# Side-chain swaps in a minibinder against VapC

The target was the tRNA(fMet)-specific endonuclease VapC from Pirellulales.

Target sequence: MRVLLDTSVVVRLAQPTTPSCKAVLNTLDELGQQGYEFCIVPQVIYEYWVVVTRPLANNGLAFSADDTTLEIAKLASLFTVLRDERTVFEHWQQLVTSYKVIGKNAHDARIVAAMHRHGINDLLTLNPKDFRRYAKINLLGVLPTTGN

Starting binder sequence: MFRFEDGSDPALARARRRLLRAAIAYRRALFDPPGYEAEELERRFERELRRLDALYDEVEARR

All structures and changes in binding were predicted by computation, and none was checked experimentally.

## The surface from target Ser77 to Arg83

The first trial, Arg16Ile/Leu52Met, was a large predicted regression from the parent sequence, meaning the best design at the time. Binder Arg16 had lain against target Leu78 and Phe79 and hydrogen-bonded to Thr80 and the Ser77 backbone, while binder Leu52 had rested on Ser77. The variant could not be placed reliably on the target. An isoleucine side chain cannot supply arginine's hydrogen bonds, which offered a plausible cause, although the two swaps were not separated.

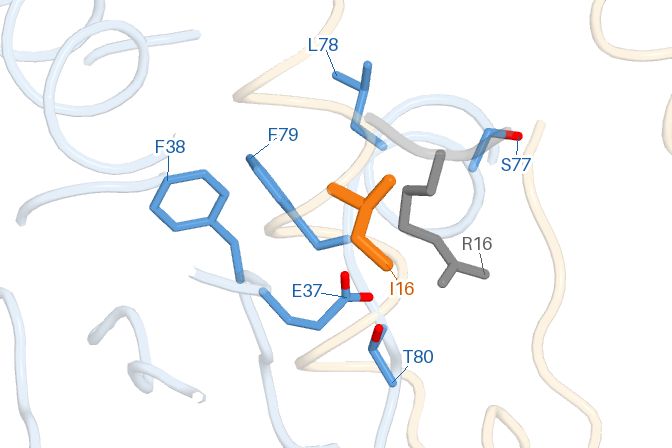
Arg16Ile laid onto the parent's pose, with the old side chain gray, the new one orange and target residues, including Ser77, Leu78, Phe79 and Thr80, blue. Here and below, any dashes link polar atoms that lie close in one sampled model; only those that persist from model to model count as bonds in the text.

The Phe4Ser variant was predicted to bind less avidly than the parent sequence. Phe4, in the binder's N-terminal loop, had covered target Val81, Leu82 and Arg83, and with serine the binding mode became uncertain. A small polar side chain was probably a poor substitute for the ring's hydrophobic surface.

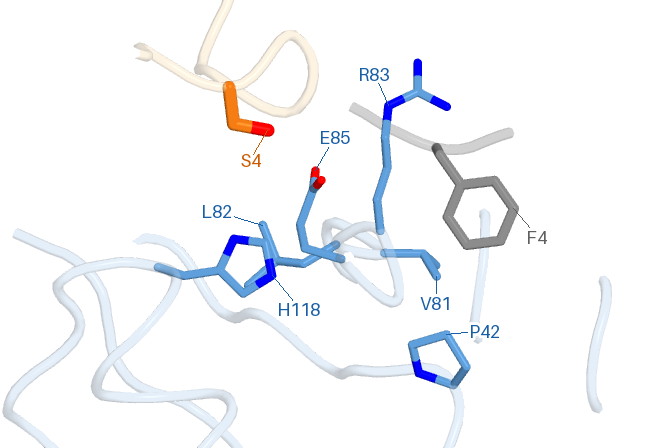
Phe4Ser laid onto the parent's pose, near target Pro42, Val81, Leu82 and Arg83.

Predicted affinity improved with Leu52Phe, and the swap was carried forward. This residue of the binder's second helix met target Ser77 both before and after, but neighbouring binder Asp53 gained a hydrogen bond to that serine. The larger ring may have seated the helix more favorably.

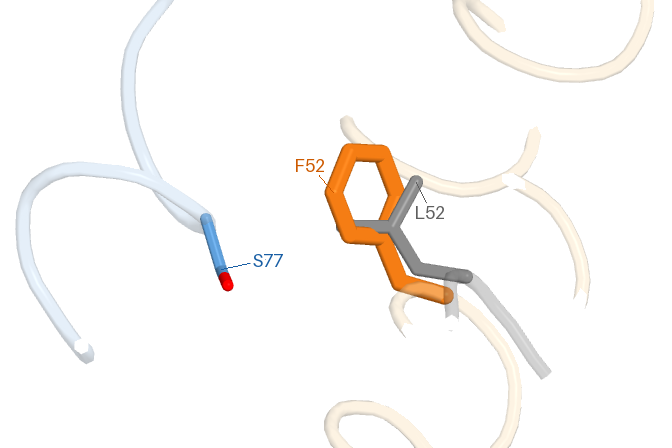
Leu52Phe beside target Ser77.

For the Ala23Tyr variant, the modelled interface bound better, and this swap also entered the parent sequence. Alanine, in the binder's first helix, had only grazed target Leu78, whereas tyrosine packed against it. The aromatic ring presumably filled space beside the leucine that a methyl group had left open.

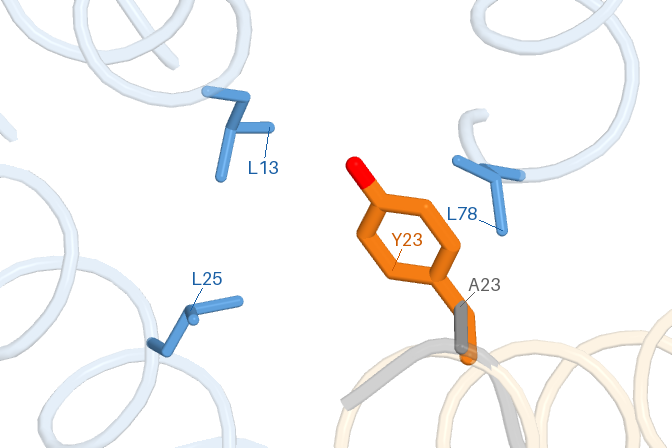
Ala23Tyr with target Leu13, Leu25 and Leu78.

## The patch from target Leu13 to Leu25

Arg27Leu brought no appreciable predicted change from the parent sequence and, like every neutral swap, was set aside. Leucine gave up the arginine's hydrogen bond to the backbone of target Leu13 but stayed against Leu25. Along the first helix, binder Ile24, Leu30 and Phe31 gained contacts with target Leu25, Pro16 and Thr18, respectively, which may have offset the loss.

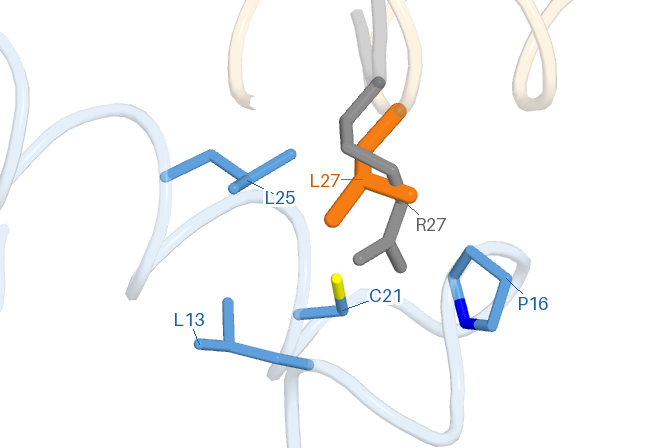
Arg27Leu with target Leu13, Pro16, Cys21 and Leu25.

The Arg27Gln/Phe31Tyr variant was expected to bind about as well as the parent sequence. Glutamine preserved both the backbone hydrogen bond to target Leu13 and the packing on Leu25. Tyrosine remained on target Thr17 and Lys22, exchanging Cys21 for Thr18 and Pro19. Each replacement appeared to retain the relevant chemistry, a hydrogen-bond donor at one position and an aromatic ring at the other.

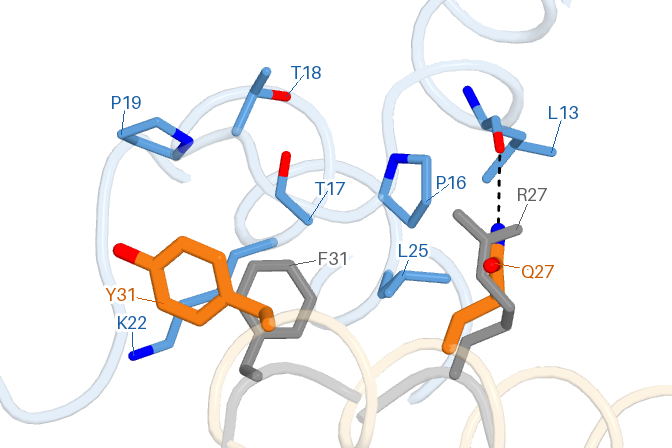
Arg27Gln/Phe31Tyr with target Leu13, Thr17, Thr18, Pro19, Lys22 and Leu25.

## The target's strand and adjoining helix

Computed affinity was essentially unaltered by Phe4Leu/Arg28Asn. Binder Phe4 had contacted target Pro42 and Val81 through Arg83, while leucine only brushed Thr80 and Val81. Binder Asn28 hydrogen-bonded to target Lys22, replacing the arginine's hydrogen bond to Asn26 and salt bridge with Asp29. The contacts did not explain why these losses were tolerated, although leucine did keep position 4 hydrophobic.

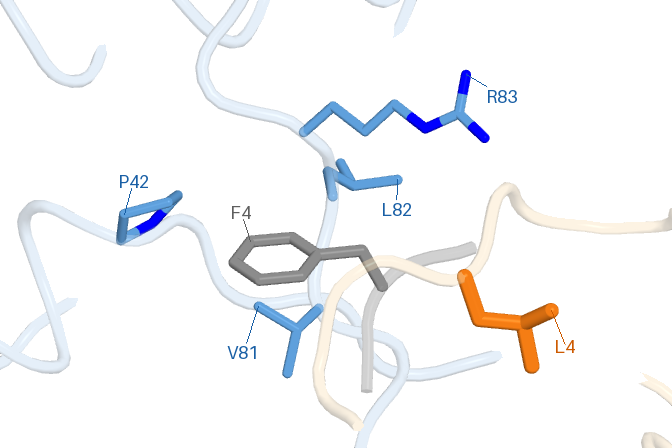
Phe4Leu with target Pro42, Val81, Leu82 and Arg83.

With Phe4Glu/Leu19His, the modelled interface bound worse. Glutamate formed a salt bridge with target Arg83 but abandoned Pro42, Val81 and Leu82. Histidine kept the leucine's packing on target Ser77 and Leu78 and added a hydrogen bond to Ser77, while binder Asp53 lost its own. The new polar interactions may not have repaid the cost of taking these groups out of water, but neither swap could be blamed alone.

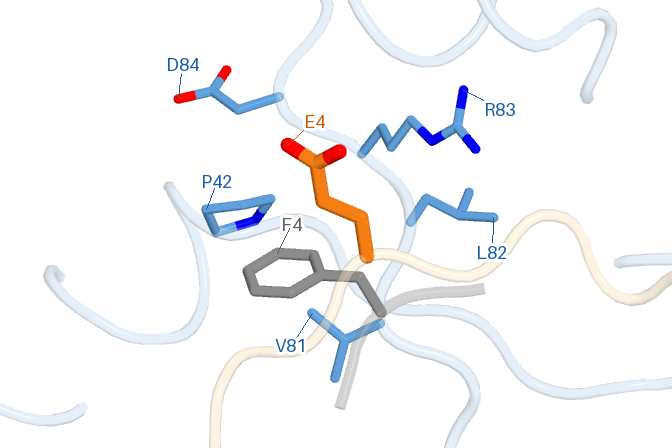
Phe4Glu with target Pro42 and Val81 through Asp84.

Phe45Ile was a predicted regression from the parent sequence. The phenylalanine, in the binder's second helix, had leaned on target Lys74, whereas the shorter isoleucine found no lasting partner. Binder Phe52 and Asp53 also lost their contacts with target Ser77, suggesting that the ring had helped hold this helix against the target.

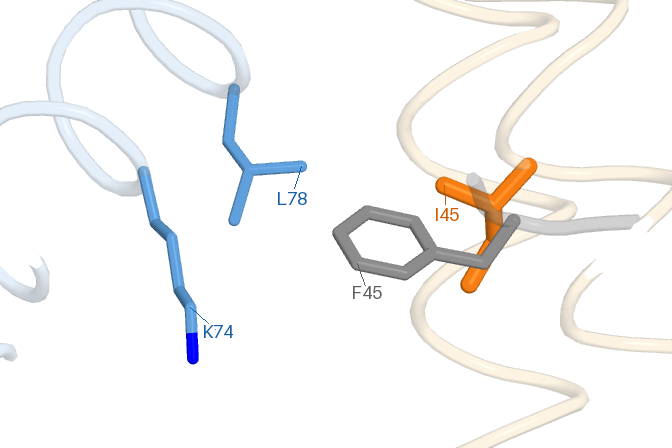
Phe45Ile with target Lys74 and Leu78.

The Glu5Ala/Asp53Gly variant was predicted to bind about as avidly as the parent sequence. Binder Glu5 had packed on target Thr80 and made a main-chain hydrogen bond with Val81, but alanine scarcely reached either. Glycine removed the hydrogen bond to target Ser77, while binder Arg16 gained one to the backbone of target Phe79. Either the lost interactions mattered little or they were compensated, which cautioned against attributing the Leu52Phe result to Asp53 alone.

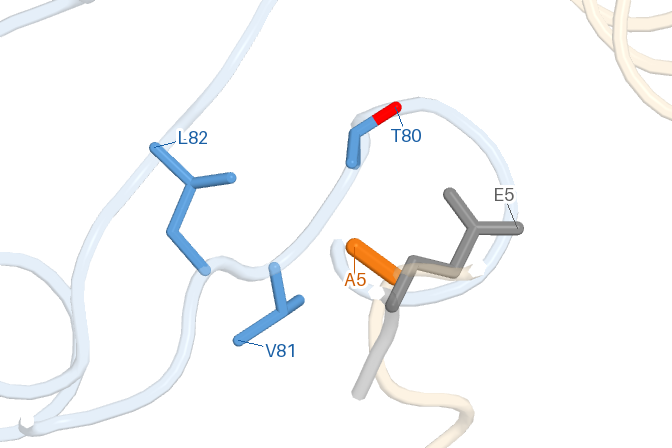
Glu5Ala with target Thr80, Val81 and Leu82.

Predicted affinity was compromised by Glu5Asp/Arg16Ala. Aspartate only skimmed target Thr80 and Val81, without the glutamate's main-chain hydrogen bond, and alanine retained none of the arginine's contacts from target Ser77 to Thr80. As in the first trial, removal of a long hydrogen-bond donor was a plausible cause, but again a second swap accompanied it.

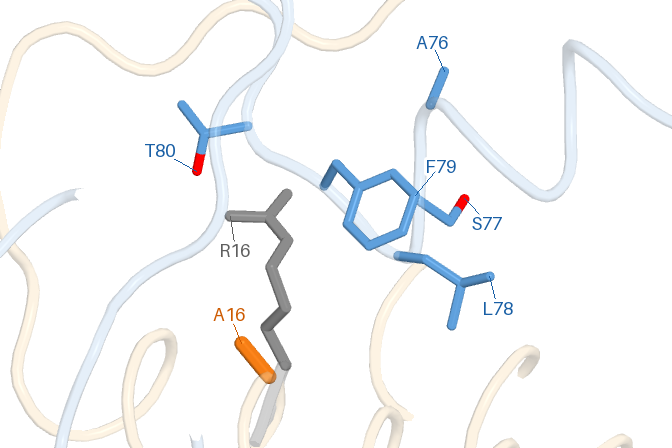
Arg16Ala with target Ala76 through Thr80.

For Arg3Leu/Glu5Lys, the computed interface bound much as before. Leucine settled on target Ile72 and Ala76, where arginine had made only glancing contact with the target. Lysine hydrogen-bonded to target Ser77 in place of the glutamate's contacts with Thr80 and Val81, and binder Phe2 left target Ile45. The loop seemed to have traded one arrangement for another of similar value.

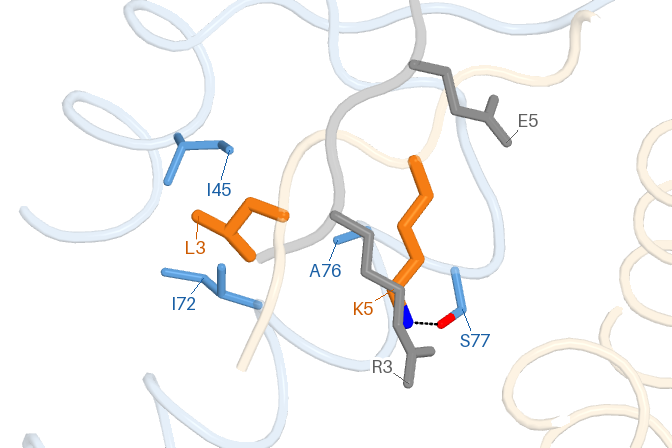
Arg3Leu/Glu5Lys with the parent binder laid onto the new pose, near target Ile45, Ile72, Ala76 and Ser77.

Leu49Tyr amounted to no clear change from the parent sequence in predicted binding. Tyrosine, on the binder's second helix, lay against target Ser77, which leucine had hardly reached. Binder Arg16 gained a hydrogen bond to the target's Phe79 backbone, but binder Glu5 lost its packing on Thr80, so gains and losses may have cancelled.

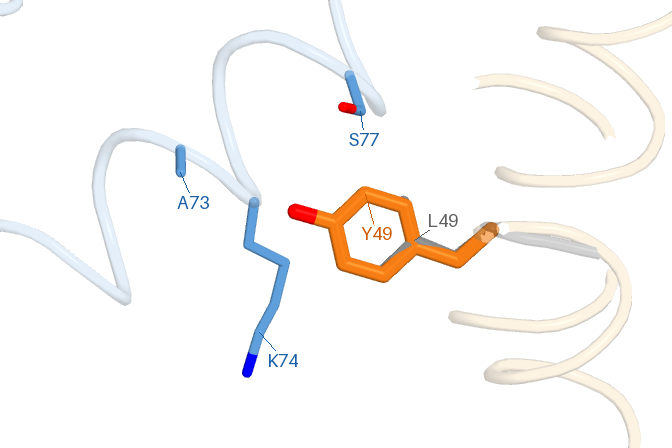
Leu49Tyr with target Ala73, Lys74 and Ser77.

## The binder's N-terminal loop and the interface margins

The Arg3Lys/Glu5Asp variant was expected to bind more avidly and became the parent sequence. Both swaps conserved charge and left their own contacts unchanged: lysine stayed at the fringe of target Ala76, Ser77 and Val81, and aspartate kept the Thr80 packing and the main-chain bond to Val81. Binder Phe2, however, gained contacts with target Ala76 and Val81, and binder Arg28 shifted its packing from target Asp29 to Leu25. The shorter side chains may have let the loop fit more closely, though neither swap was tested alone.

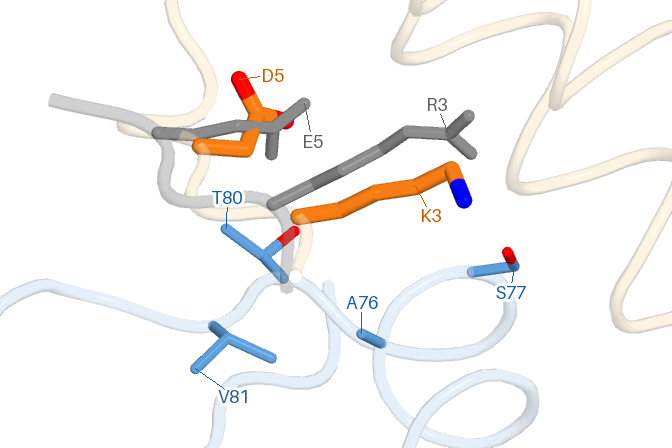
Arg3Lys/Glu5Asp with target Ala76, Ser77, Thr80 and Val81.

Modelled affinity was about the same with Phe2Val. Valine held on to target Ile45 and Val81 but no longer reached Ile72 or Ala76, while binder Phe4 picked up target Pro42. A smaller hydrophobic residue thus appeared sufficient, perhaps because the loop adjusted around it.

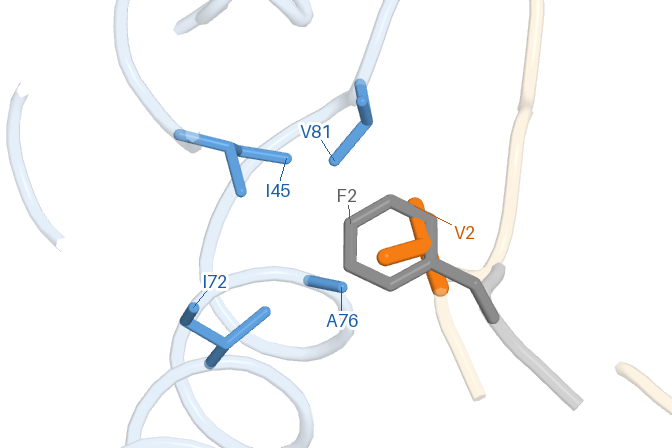
Phe2Val with target Ile45, Ile72, Ala76 and Val81.

The Ala13Arg/Arg27Met interface was predicted to bind no differently from that of the parent sequence. Binder Arg13 reached target Glu37, whereas alanine had lacked a stable contact. Methionine lost the hydrogen bond to the target's Leu13 backbone but packed on Pro16 as well as Leu25, and binder Tyr23 gained contact with Leu13. As with Arg27Leu, nonpolar packing seemed able to stand in for that bond.

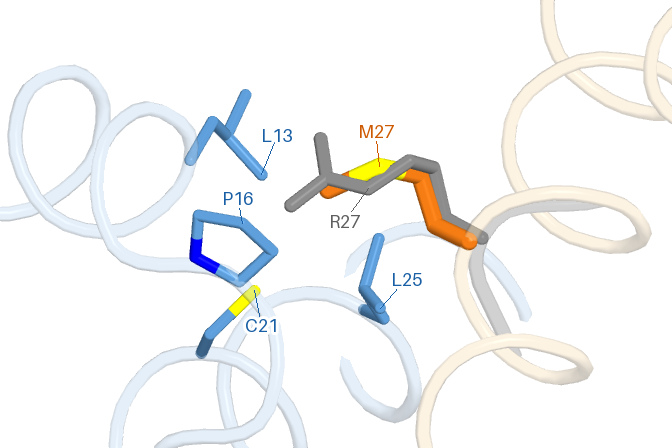
Arg27Met with target Leu13, Pro16, Cys21 and Leu25.

Phe2Leu/Phe52Leu was a computed step back from the parent sequence. Binder Leu2 kept target Ile72 but lost Ile45, Ala76 and Val81. Binder Leu52 still met target Ser77, yet the hydrogen bond from binder Asp53 disappeared, as did the packing of binder Asp5 on target Thr80. Reversing the favorable Leu52Phe swap probably contributed, while the share due to position 2 remained unresolved.

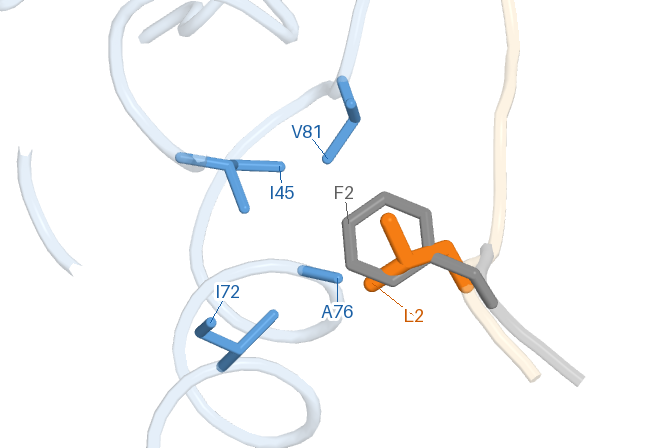
Phe2Leu with target Ile45, Ile72, Ala76 and Val81.

Ala13Arg alone was expected to bind about as well as the parent sequence. The arginine again extended from the binder's first helix to target Glu37, beyond the reach of alanine, but formed no salt bridge despite their opposite charges. Such a contact was perhaps too exposed to water to add much.

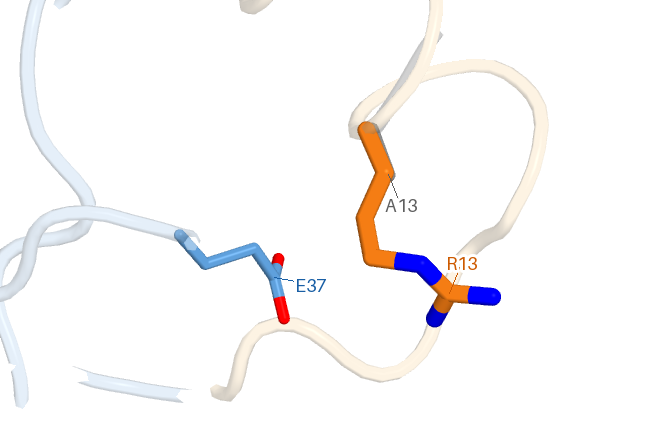
Ala13Arg beside target Glu37.

Predicted affinity fell with Phe4Lys. Lysine kept contact with target Val81 but lost Leu82 and Arg83, and a new hydrogen bond from binder Lys3 to target Ser77 did not make up the difference. Taken with the serine, glutamate and leucine variants, this suggested that position 4 needed hydrophobic character more than a charge of either sign.

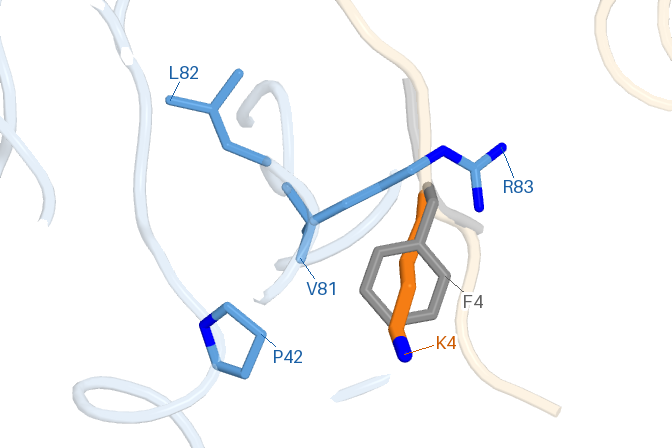
Phe4Lys with target Pro42, Val81, Leu82 and Arg83.

## The interface as a whole

The best design of the series carried Arg3Lys/Glu5Asp/Ala23Tyr/Leu52Phe. It was predicted to bind far better than the starting design, and its interface was modelled with confidence.

Final binder sequence: MFKFDDGSDPALARARRRLLRAYIAYRRALFDPPGYEAEELERRFERELRRFDALYDEVEARR

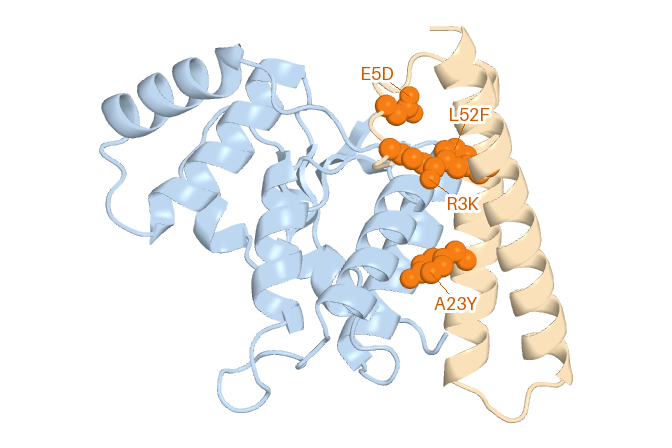
The final complex, with the target pale blue, the binder pale orange and the side chains that differ from the start as orange spheres.

The predictions favored a binder that enclosed the target's surface from Lys74 to Arg83. On the binder's helices, they preferred aromatic side chains at positions 23, 45 and 52, against target Leu78, Lys74 and Ser77, respectively, each supported by a single swap. They also appeared to favor arginine at position 16, bonded to target Thr80 and the Ser77 backbone, although that evidence came only from paired swaps. In the loop, they favored a hydrophobic residue at position 4 and Lys3 together with Asp5, while position 2 accepted phenylalanine or valine.

The binder positions facing the target's Leu13 to Leu25 patch were more permissive: position 27 accepted arginine, leucine, glutamine or methionine, and position 31 either aromatic residue tried. Larger side chains at positions 13 and 49 added contacts without predicted benefit. The changes to avoid, by these predictions, were polar or charged residues at position 4, smaller aliphatic residues in place of the rings at 23, 45 and 52, and probably the loss of Arg16.